Substitutions in a nanobody against SinR

The binder covered a largely helical surface of the HTH-type transcriptional regulator SinR from Pseudomonadota. A loop with exposed backbone lay beside a hydrophobic patch, with glutamates, a lysine and an arginine around the rim. All structures and binding effects described here were computed, and none was measured.

Target sequence: MKISRMKSLTKKFGHRIKYLRTMRGYSQEQFAEKCGFARTYMSRIETGGANPSLIALEVLATALEVSLSQLLNFEEKDSESKP

Starting nanobody: QVQLVESGGGSVQAGGSLRLSCAASGNISKYALVGWFRQAPGKEREGVAALFTRIGLTYYADSVKGRFTVSLDNAKNTVYLQMNSLKPEDTALYYCAAVDYGDFDTDDLVDMMNYWGQGTQVTVSA

Structure prediction before any mutation:
């Protein structure tokens, strides 16, 4: 039995990481090496199979050259009808 | 066989400075994370400072922030711990430790480390 709220959060985070990484031209393997993550851990992060610690979040943010708030900007609602 | 060798320990009066060195037998930049840990008699080993070698991100225990600086010299294959404004509470056996790469689902740096040095003693007298 999986807790679907936790899975949704980690999947959204994983998508955000994949987006930021690909925008910078990194392969998943190149980015894992830059962060010092195991290749399998990087894959688990991007697929939502990992629950990264605050240390891992800071490593990701540093490697992507973004703030933590920019890193975590993935719950944004569609802006088509909102302020 | 991977070997981490600490040096630079010694005795100093409060307010003094020391620089510890951690030399690796191999290329130290191949380790994703290198850290300094310490253990005083009767206490648990605790993290002091750590450095992610490829991105330069550093961490410090609150008790040493602003006084200690961790740095990497790739040409000398060495990680340093510069310890300024030393206090008697800094007296401990200091260890260098490293990990090749890892999963960072926890914040317990001691448990992340795969390789440990033998330690170098730092003694700070009042």
């Amino acid at each position: 039995m999986k807790i679907s709220r936790m899975k949704s959060l980690t999947k959204k985070f994983g998508h955000r990481i994949k987006y930021l990484r690909t925008m910078r031209g990194y392969s998943q393997e190149q980015f894992a090496e830059k962060c010092g993550f195991a290749r399998t851990y990087m894959s688990r992060i991007e697929t939502g199979g990992a629950n990264p610690s605050l240390i891992a979040l800071e490593v990701l943010a540093t490697a992507l050259e973004v703030s933590l708030s920019q890193l975590l900007n993935f719950e944004e609602k569609d802006s088509e009808s909102k302020p | 066989q991977v070997q981490l060798v600490e040096s630079g320990g010694g005795s100093v009066q409060a307010g003094g400075s020391l620089r510890l060195s951690c030399a690796a037998s191999g290329n130290i930049s191949k380790y994703a994370l290198v850290g300094w840990f310490r253990q005083a008699p009767g206490k648990e080993r605790e993290g002091v400072a750590a450095l992610f070698t490829r991105i330069g991100l550093t961490y410090y225990a609150d008790s040493v922030k602003g006084r200690f600086t961790v740095s990497l010299d790739n040409a000398k294959n060495t990680v340093y711990l510069q310890m300024n404004s030393l206090k008697p509470e800094d007296t401990a056996l200091y260890y260098c430790a490293a990990v090749d790469y890892g999963d960072f689902d926890t914040d317990d740096l001691v448990d992340m480390m795969n390789y440990w040095g033998q330690g170098t003693q730092v003694t700070v007298s009042a």

Numbering is sequential along each chain, not by an antibody scheme. Substituted residues are the binder's, and the residues they touched are the target's. Each mutant was built on and compared with the incumbent, the best design so far.

The first mutant combined Gly102Ile, Asp103Ser and Thr106Leu in CDR3. Gly102 had made backbone hydrogen bonds with Gly36 and Ala38, Asp103 had touched Tyr41 and paired with Arg44, and the Thr106 backbone had bonded to Ser53. The modelled interaction got stronger, and this became the incumbent. Ile102 kept the backbone bonds and added Phe37 and Tyr41, the Ser103 backbone bonded to Arg44, and Leu106 met target Ile55 and Ala56. Added hydrophobic contact probably outweighed the lost salt bridge.

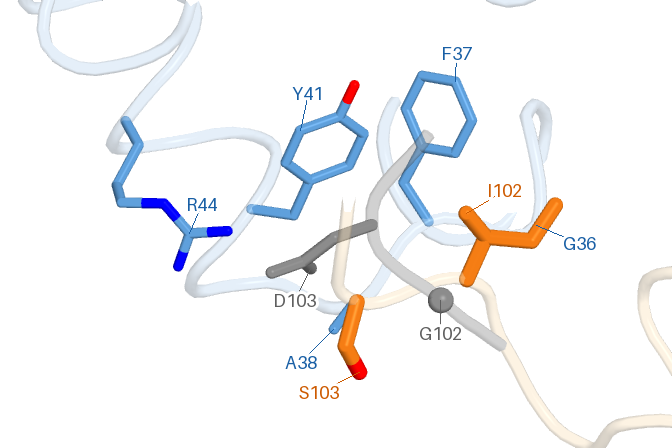
Gly102Ile and Asp103Ser near Phe37, Tyr41 and Arg44, with old side chains gray, new ones orange and target residues blue. The close-ups each come from a single predicted structure, whose polar contacts are dashed; the description keeps to bonds found in a majority of the models.

Next came Tyr101Asp, Ser103Asp and Phe104Gln. Tyr101 had rested on Ala38, Ser103 had bonded to Arg44, and Phe104 had only grazed Tyr41 and Arg44. Predicted binding was essentially unchanged, and the incumbent stayed. The replacements made the same contacts, suggesting that neither aromatic ring was essential.

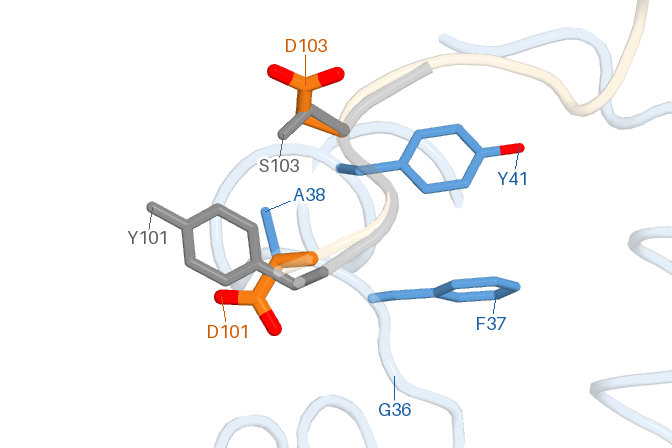
Tyr101Asp and Ser103Asp near target Ala38 and Tyr41.

Leu57His, Ile102Ala and Leu106Ile altered residues lying against Glu58 and Val59, Phe37 and Tyr41, and target Ile55 and Ala56, respectively. The calculation strongly disfavored this mutant. It could not be placed reliably, so lost hydrophobic packing is only a plausible explanation.

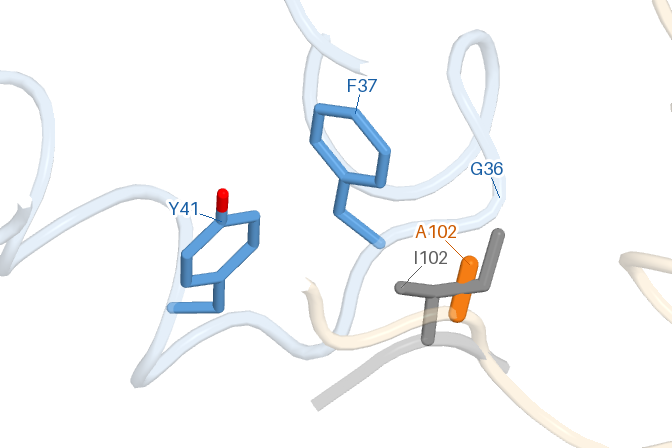
Ile102Ala near target Gly36, Phe37 and Tyr41.

Another mutant carried Ile55Asp, Phe104Glu and Leu106Ala. The binder's Ile55, in CDR2, had nestled among Lys34, Val59, Thr62 and Ala63, while Phe104 sat at the edge and Leu106 covered target Ile55 and Ala56. A large predicted loss followed, with no dependable structure. Placing a charge in a mostly nonpolar site may have contributed.

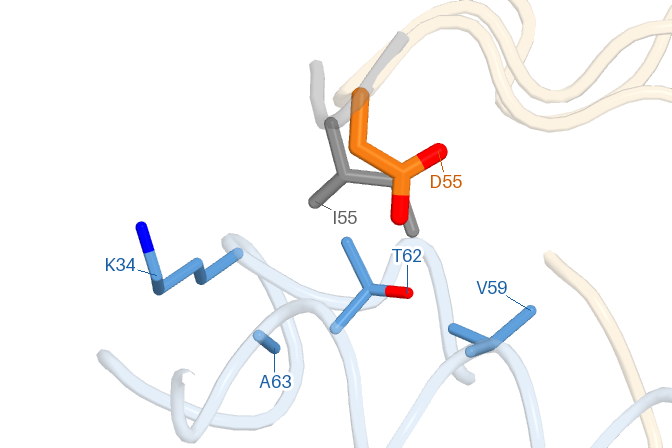
Ile55Asp near target Lys34, Val59, Thr62 and Ala63.

Phe52Tyr, Ile102Leu and Phe104Tyr changed a ring on Val59, the side chain on Phe37 and Tyr41, and the peripheral phenylalanine. The modelled interaction became much weaker. Tyr52 added target Ile55, but Leu102 missed Tyr41 and binder Tyr59 lost its hydrogen bond to Glu58. Even these conservative changes may have shifted the fit.

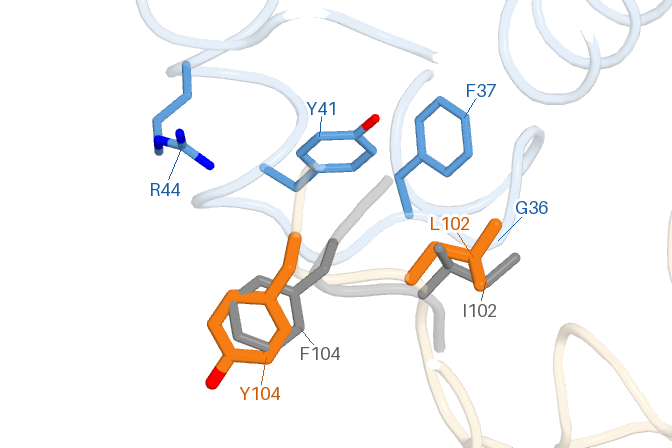
Ile102Leu and Phe104Tyr near target Phe37, Tyr41 and Arg44.

Ala32Ile, Ser103Arg and Phe104Leu replaced a CDR1 alanine lying on Gly36 and two residues beside Arg44. This was heavily disfavored by the calculation. Ile32 still touched Gly36 and Leu104 skimmed Tyr41, but Arg103 lost the bond to Arg44, perhaps through bulk or charge repulsion.

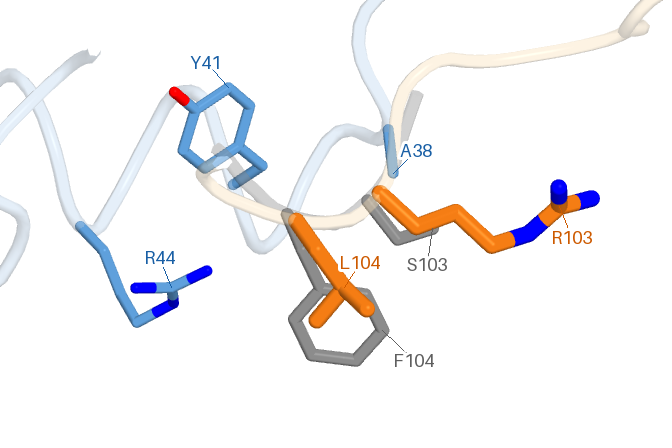
Ser103Arg and Phe104Leu near target Ala38, Tyr41 and Arg44.

Ile55Tyr, Leu57His and Asp105Thr changed two CDR2 residues on Val59 and an aspartate hydrogen-bonded to Tyr41. The predicted loss was large. No trustworthy arrangement emerged to explain it, although rings might fit poorly where aliphatic chains had sat.

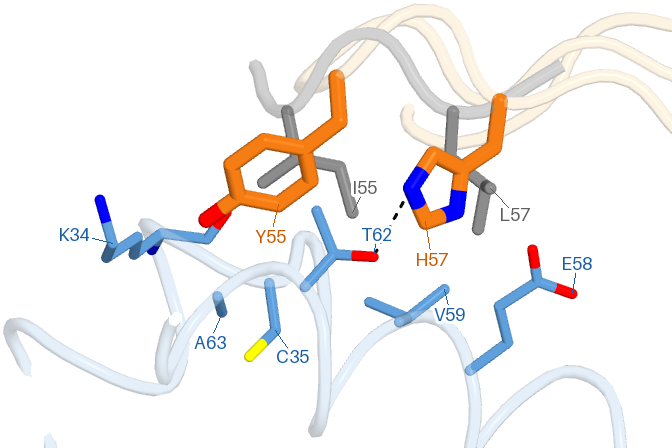
Ile55Tyr and Leu57His near target Lys34, Glu58, Val59 and Thr62.

Tyr59Val, Tyr101Arg and Asp105Tyr followed. Tyr59 had touched target Ile55 and bonded to Glu58, Tyr101 had met Ala38, and Asp105 had bonded to Tyr41. The modelled interaction weakened. Arg101 gained a salt bridge with Glu33, but Val59 made no lasting contact and Tyr105 very little, so the lost hydrogen bonds and packing likely mattered more.

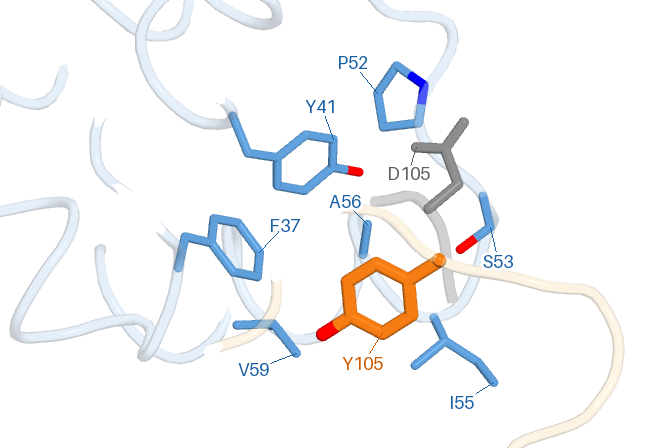
Asp105Tyr near target Tyr41, Pro52 and Ser53.

Tyr101Arg, Phe104Glu and Leu106Ile revisited the residues on Ala38, beside Tyr41 and Arg44, and on target Ile55 and Ala56. The calculation favored this mutant, making it the incumbent. Arg101 and Glu104 touched what their predecessors had, while Ile106 kept the packing and added a backbone hydrogen bond to Ser53. That bond may have helped, though no substitution was tested alone.

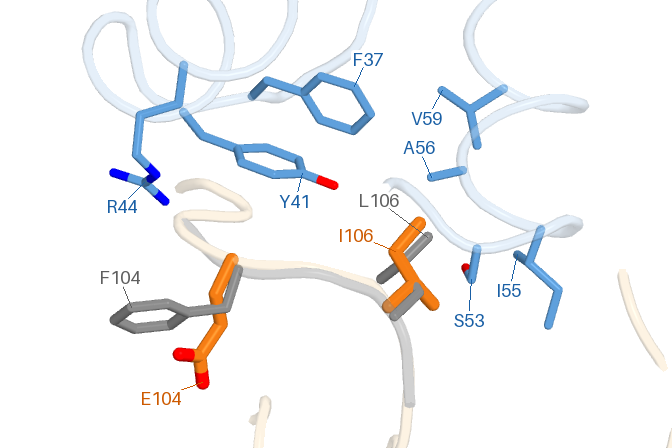
Leu106Ile and Phe104Glu near target Arg44, Ser53, Ile55 and Ala56.

Arg54Leu, Ile102Leu and Ile106His came next. Arg54 had bonded to the Glu33 backbone, Ile102 had covered Phe37, and Ile106 had covered target Ile55 and Ala56. The prediction hardly moved, and the incumbent was kept. Leu54 made only glancing contact, Leu102 preserved its partners, and His106 kept just the Ser53 bond. A new salt bridge from binder Arg101 to Glu33 may have compensated.

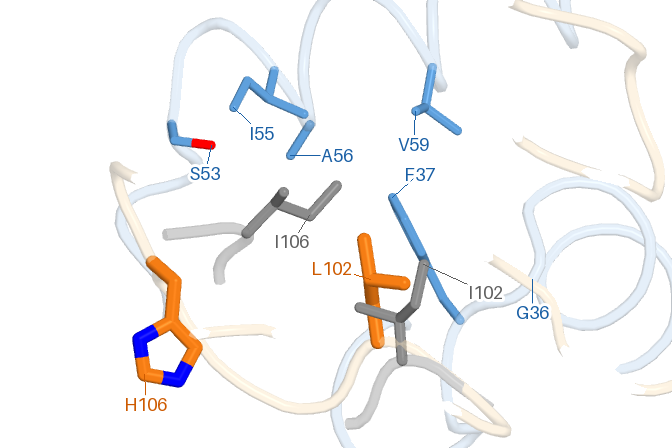
Ile102Leu and Ile106His near target Phe37, Ser53 and Ile55.

Phe52Ile, Ile102Leu and Ile106Asp altered the contacts with Val59, the Gly36 to Ala38 loop, and target Ile55 and Ala56. Modelled binding fell sharply. Ile52 scarcely reached Val59, Leu102 lost the Ala38 bond, and Asp106 bonded to Ser53 without packing. Binder Glu104 gained a salt bridge to Arg44, apparently too little to offset thinner packing and lost hydrogen bonds.

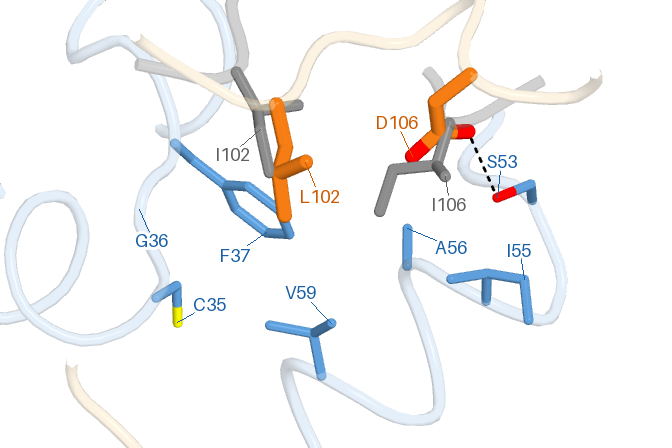
Ile102Leu and Ile106Asp near target Phe37, Ser53 and Ala56.

Phe52Leu, Leu57Arg and Asp105Arg replaced two residues on Val59 and an aspartate that by then engaged Tyr41, Pro52 and Ser53. The result was a predicted loss. Arg57 paired with Glu58 but left Val59, Leu52 only brushed it, and Arg105 found no stable partner. Again, new salt bridges seemed a poor trade for close fit.

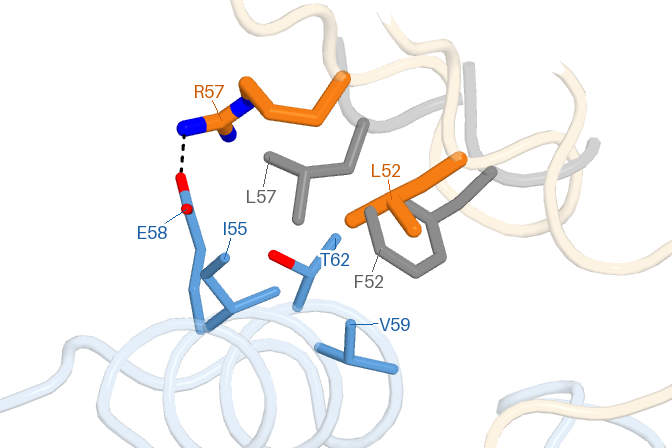
Leu57Arg and Phe52Leu near target Ile55, Glu58 and Val59.

Ala32Arg, Ile55Leu and Ser103Phe changed the residues on Gly36, in the site around Thr62, and bonded to Arg44. The calculation disfavored them by a wide margin. Arg32 paired with Glu33, displacing binder Arg54 as its partner, Leu55 lost Thr62, and Phe103 bonded to Gly36 and Ala38. The larger side chains may have pushed CDR3 out of position.

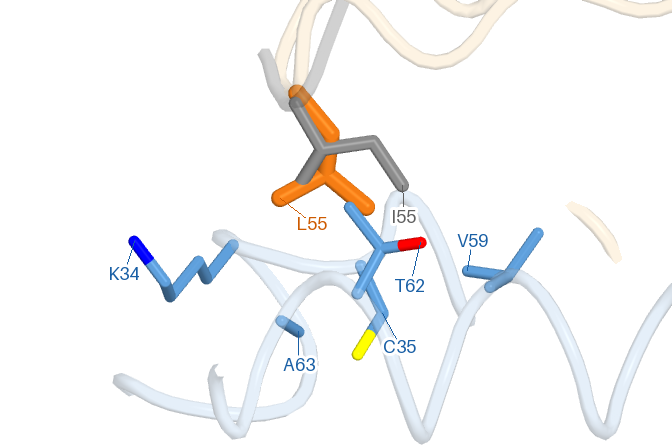
Ile55Leu near target Lys34, Val59, Thr62 and Ala63.

Leu57Met, Ile102Asn and Ile106Ser exchanged side chains lying on Glu58 and Val59, on Phe37, and on target Ile55 and Ala56. The modelled interaction got weaker. Met57 and Asn102 retained their partners, but Ser106 kept only the Ser53 bond and binder Arg54 left Glu33. Polar asparagine was probably a poorer neighbor for Phe37.

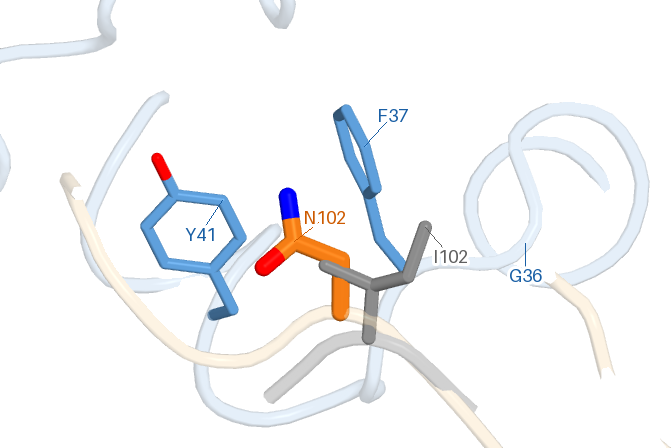
Ile102Asn near target Gly36, Phe37 and Tyr41.

Leu57Thr, Ile102Glu and Asp105Glu involved the contacts with Val59, Phe37, and Tyr41 and Ser53. A steep predicted loss resulted, and the binder's placement was uncertain. A carboxylate against Phe37 would be expected to be costly, but no contacts could confirm this.

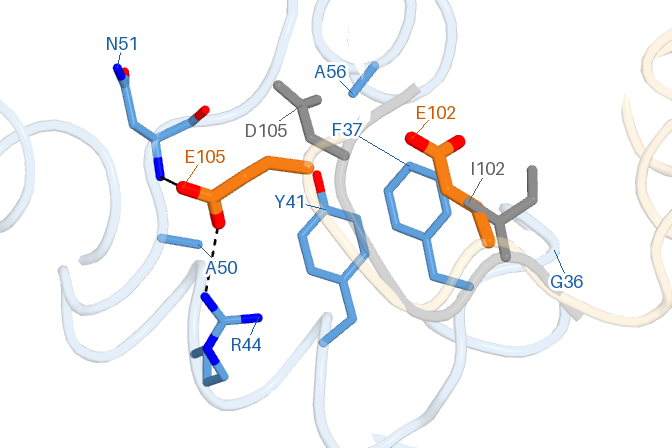
Ile102Glu and Asp105Glu near target Phe37, Tyr41 and Arg44.

Ile55Met, Ile102Leu and Ile106Val swapped the isoleucines facing Val59, Phe37 and Ala56 and their neighbors. The calculation showed no clear preference, so the incumbent remained. Met55 lost Lys34, Leu102 held its contacts, and Val106 kept only the Ser53 bond. Retained hydrophobic character, plus added contacts from binder Arg101, may explain the tolerance.

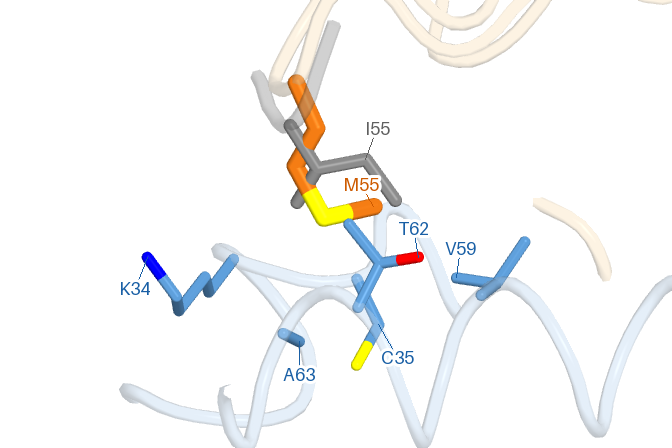
Ile55Met near target Lys34, Val59, Thr62 and Ala63.

Arg101Glu, Asp105Met and Val110Glu were then combined. Arg101 had touched Ala38, Asp105 had bonded to Tyr41 and Ser53, and Val110 had no regular partner. This brought a predicted gain and a new incumbent. Met105 lay against target Tyr41, Ile55 and Ala56, with its backbone bonded to Tyr41. Glu101 stayed on Ala38 and Glu110 made no lasting contact, while binder Glu104 paired with Arg44 and binder Ser103 and Ile106 lost their backbone bonds. Methionine covering the hydrophobic patch is a plausible cause, though it was not isolated.

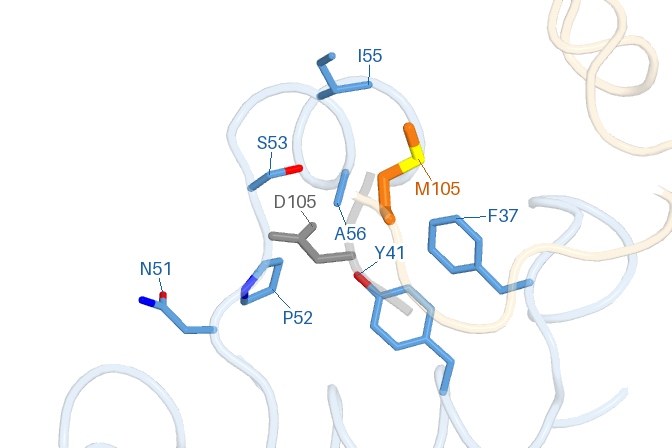
Asp105Met near target Tyr41, Ile55 and Ala56.

Leu57Asp, Ile102Val and Ser103Gly changed the residues on Glu58 and Val59, on Phe37, and loosely beside Tyr41. The modelled interaction was far weaker. Asp57 turned to hydrogen-bond with Thr62, Val102 kept its partners, Gly103 stayed peripheral, and binder Met105 lost its Tyr41 bond. Uncovering Val59 and bringing an acid near Glu58 probably both hurt.

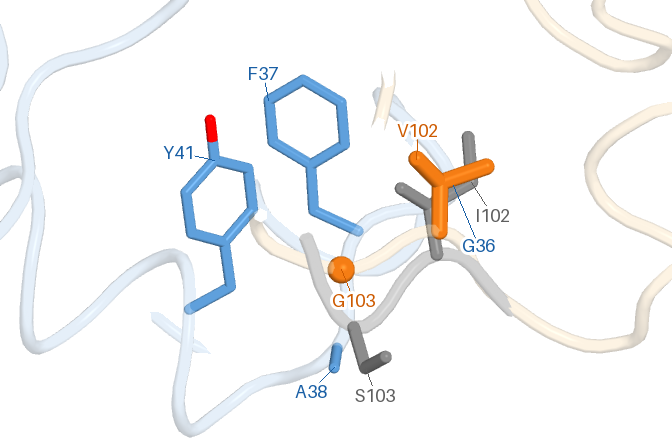
Ile102Val and Ser103Gly near target Gly36, Phe37 and Ala38.

Met105Asp, Ile106Leu and Leu109Ile replaced the methionine on target Tyr41, Ile55 and Ala56 and two residues by then lacking steady contacts. Predicted binding stayed about level, and the incumbent stood. Asp105 bonded to Tyr41 and Asn51, the Leu106 backbone bonded to Ser53, and Ile109 reached target Ile55. Together these apparently made up for the methionine.

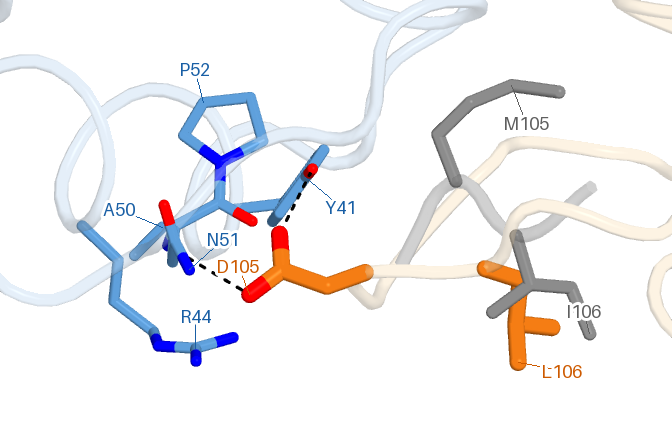
Met105Asp and Ile106Leu near target Tyr41 and Asn51, with the old binder laid onto the new pose.

The best design therefore carried Tyr101Glu, Gly102Ile, Asp103Ser, Phe104Glu, Asp105Met, Thr106Ile and Val110Glu. The calculation greatly favored it over the start and modelled its interface with confidence.

Final nanobody: QVQLVESGGGSVQAGGSLRLSCAASGNISKYALVGWFRQAPGKEREGVAALFTRIGLTYYADSVKGRFTVSLDNAKNTVYLQMNSLKPEDTALYYCAAVDEISEMIDDLEDMMNYWGQGTQVTVSA

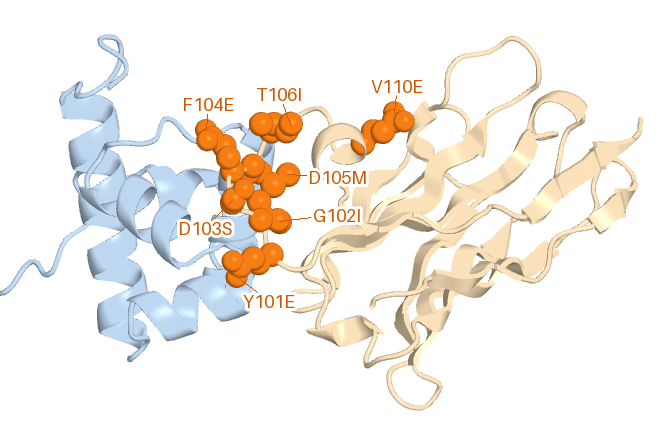
The final complex, with the target pale blue, the binder pale orange and side chains that differ from the start as orange spheres.

Against this target, the predictions favored hydrophobic coverage held in place by hydrogen bonds. In CDR2, that meant Phe52, Ile55 and Leu57 around target Val59, with binder Tyr59 bonded to Glu58; methionine was tolerated at binder position 55. In CDR3, position 102 did best with its backbone bonded to Gly36 and Ala38 and isoleucine on Phe37, with leucine acceptable in some combinations. Target Ile55 and Ala56 suited a nonpolar side chain from binder position 105 or 106, although a hydrogen-bonding Asp105 also served. Binder position 101 accepted either charge, and Glu104 could pair with Arg44.

The calculation disfavored mutants that replaced binder Phe52, Leu57 or Tyr59, put bulky residues at 32 and 103, made 102 smaller or polar, or placed aspartate or tyrosine at 55. Because these substitutions came in groups, each warning is an inference. Across the mutants, salt bridges at the rim generally did not restore predicted binding once the central packing was disturbed.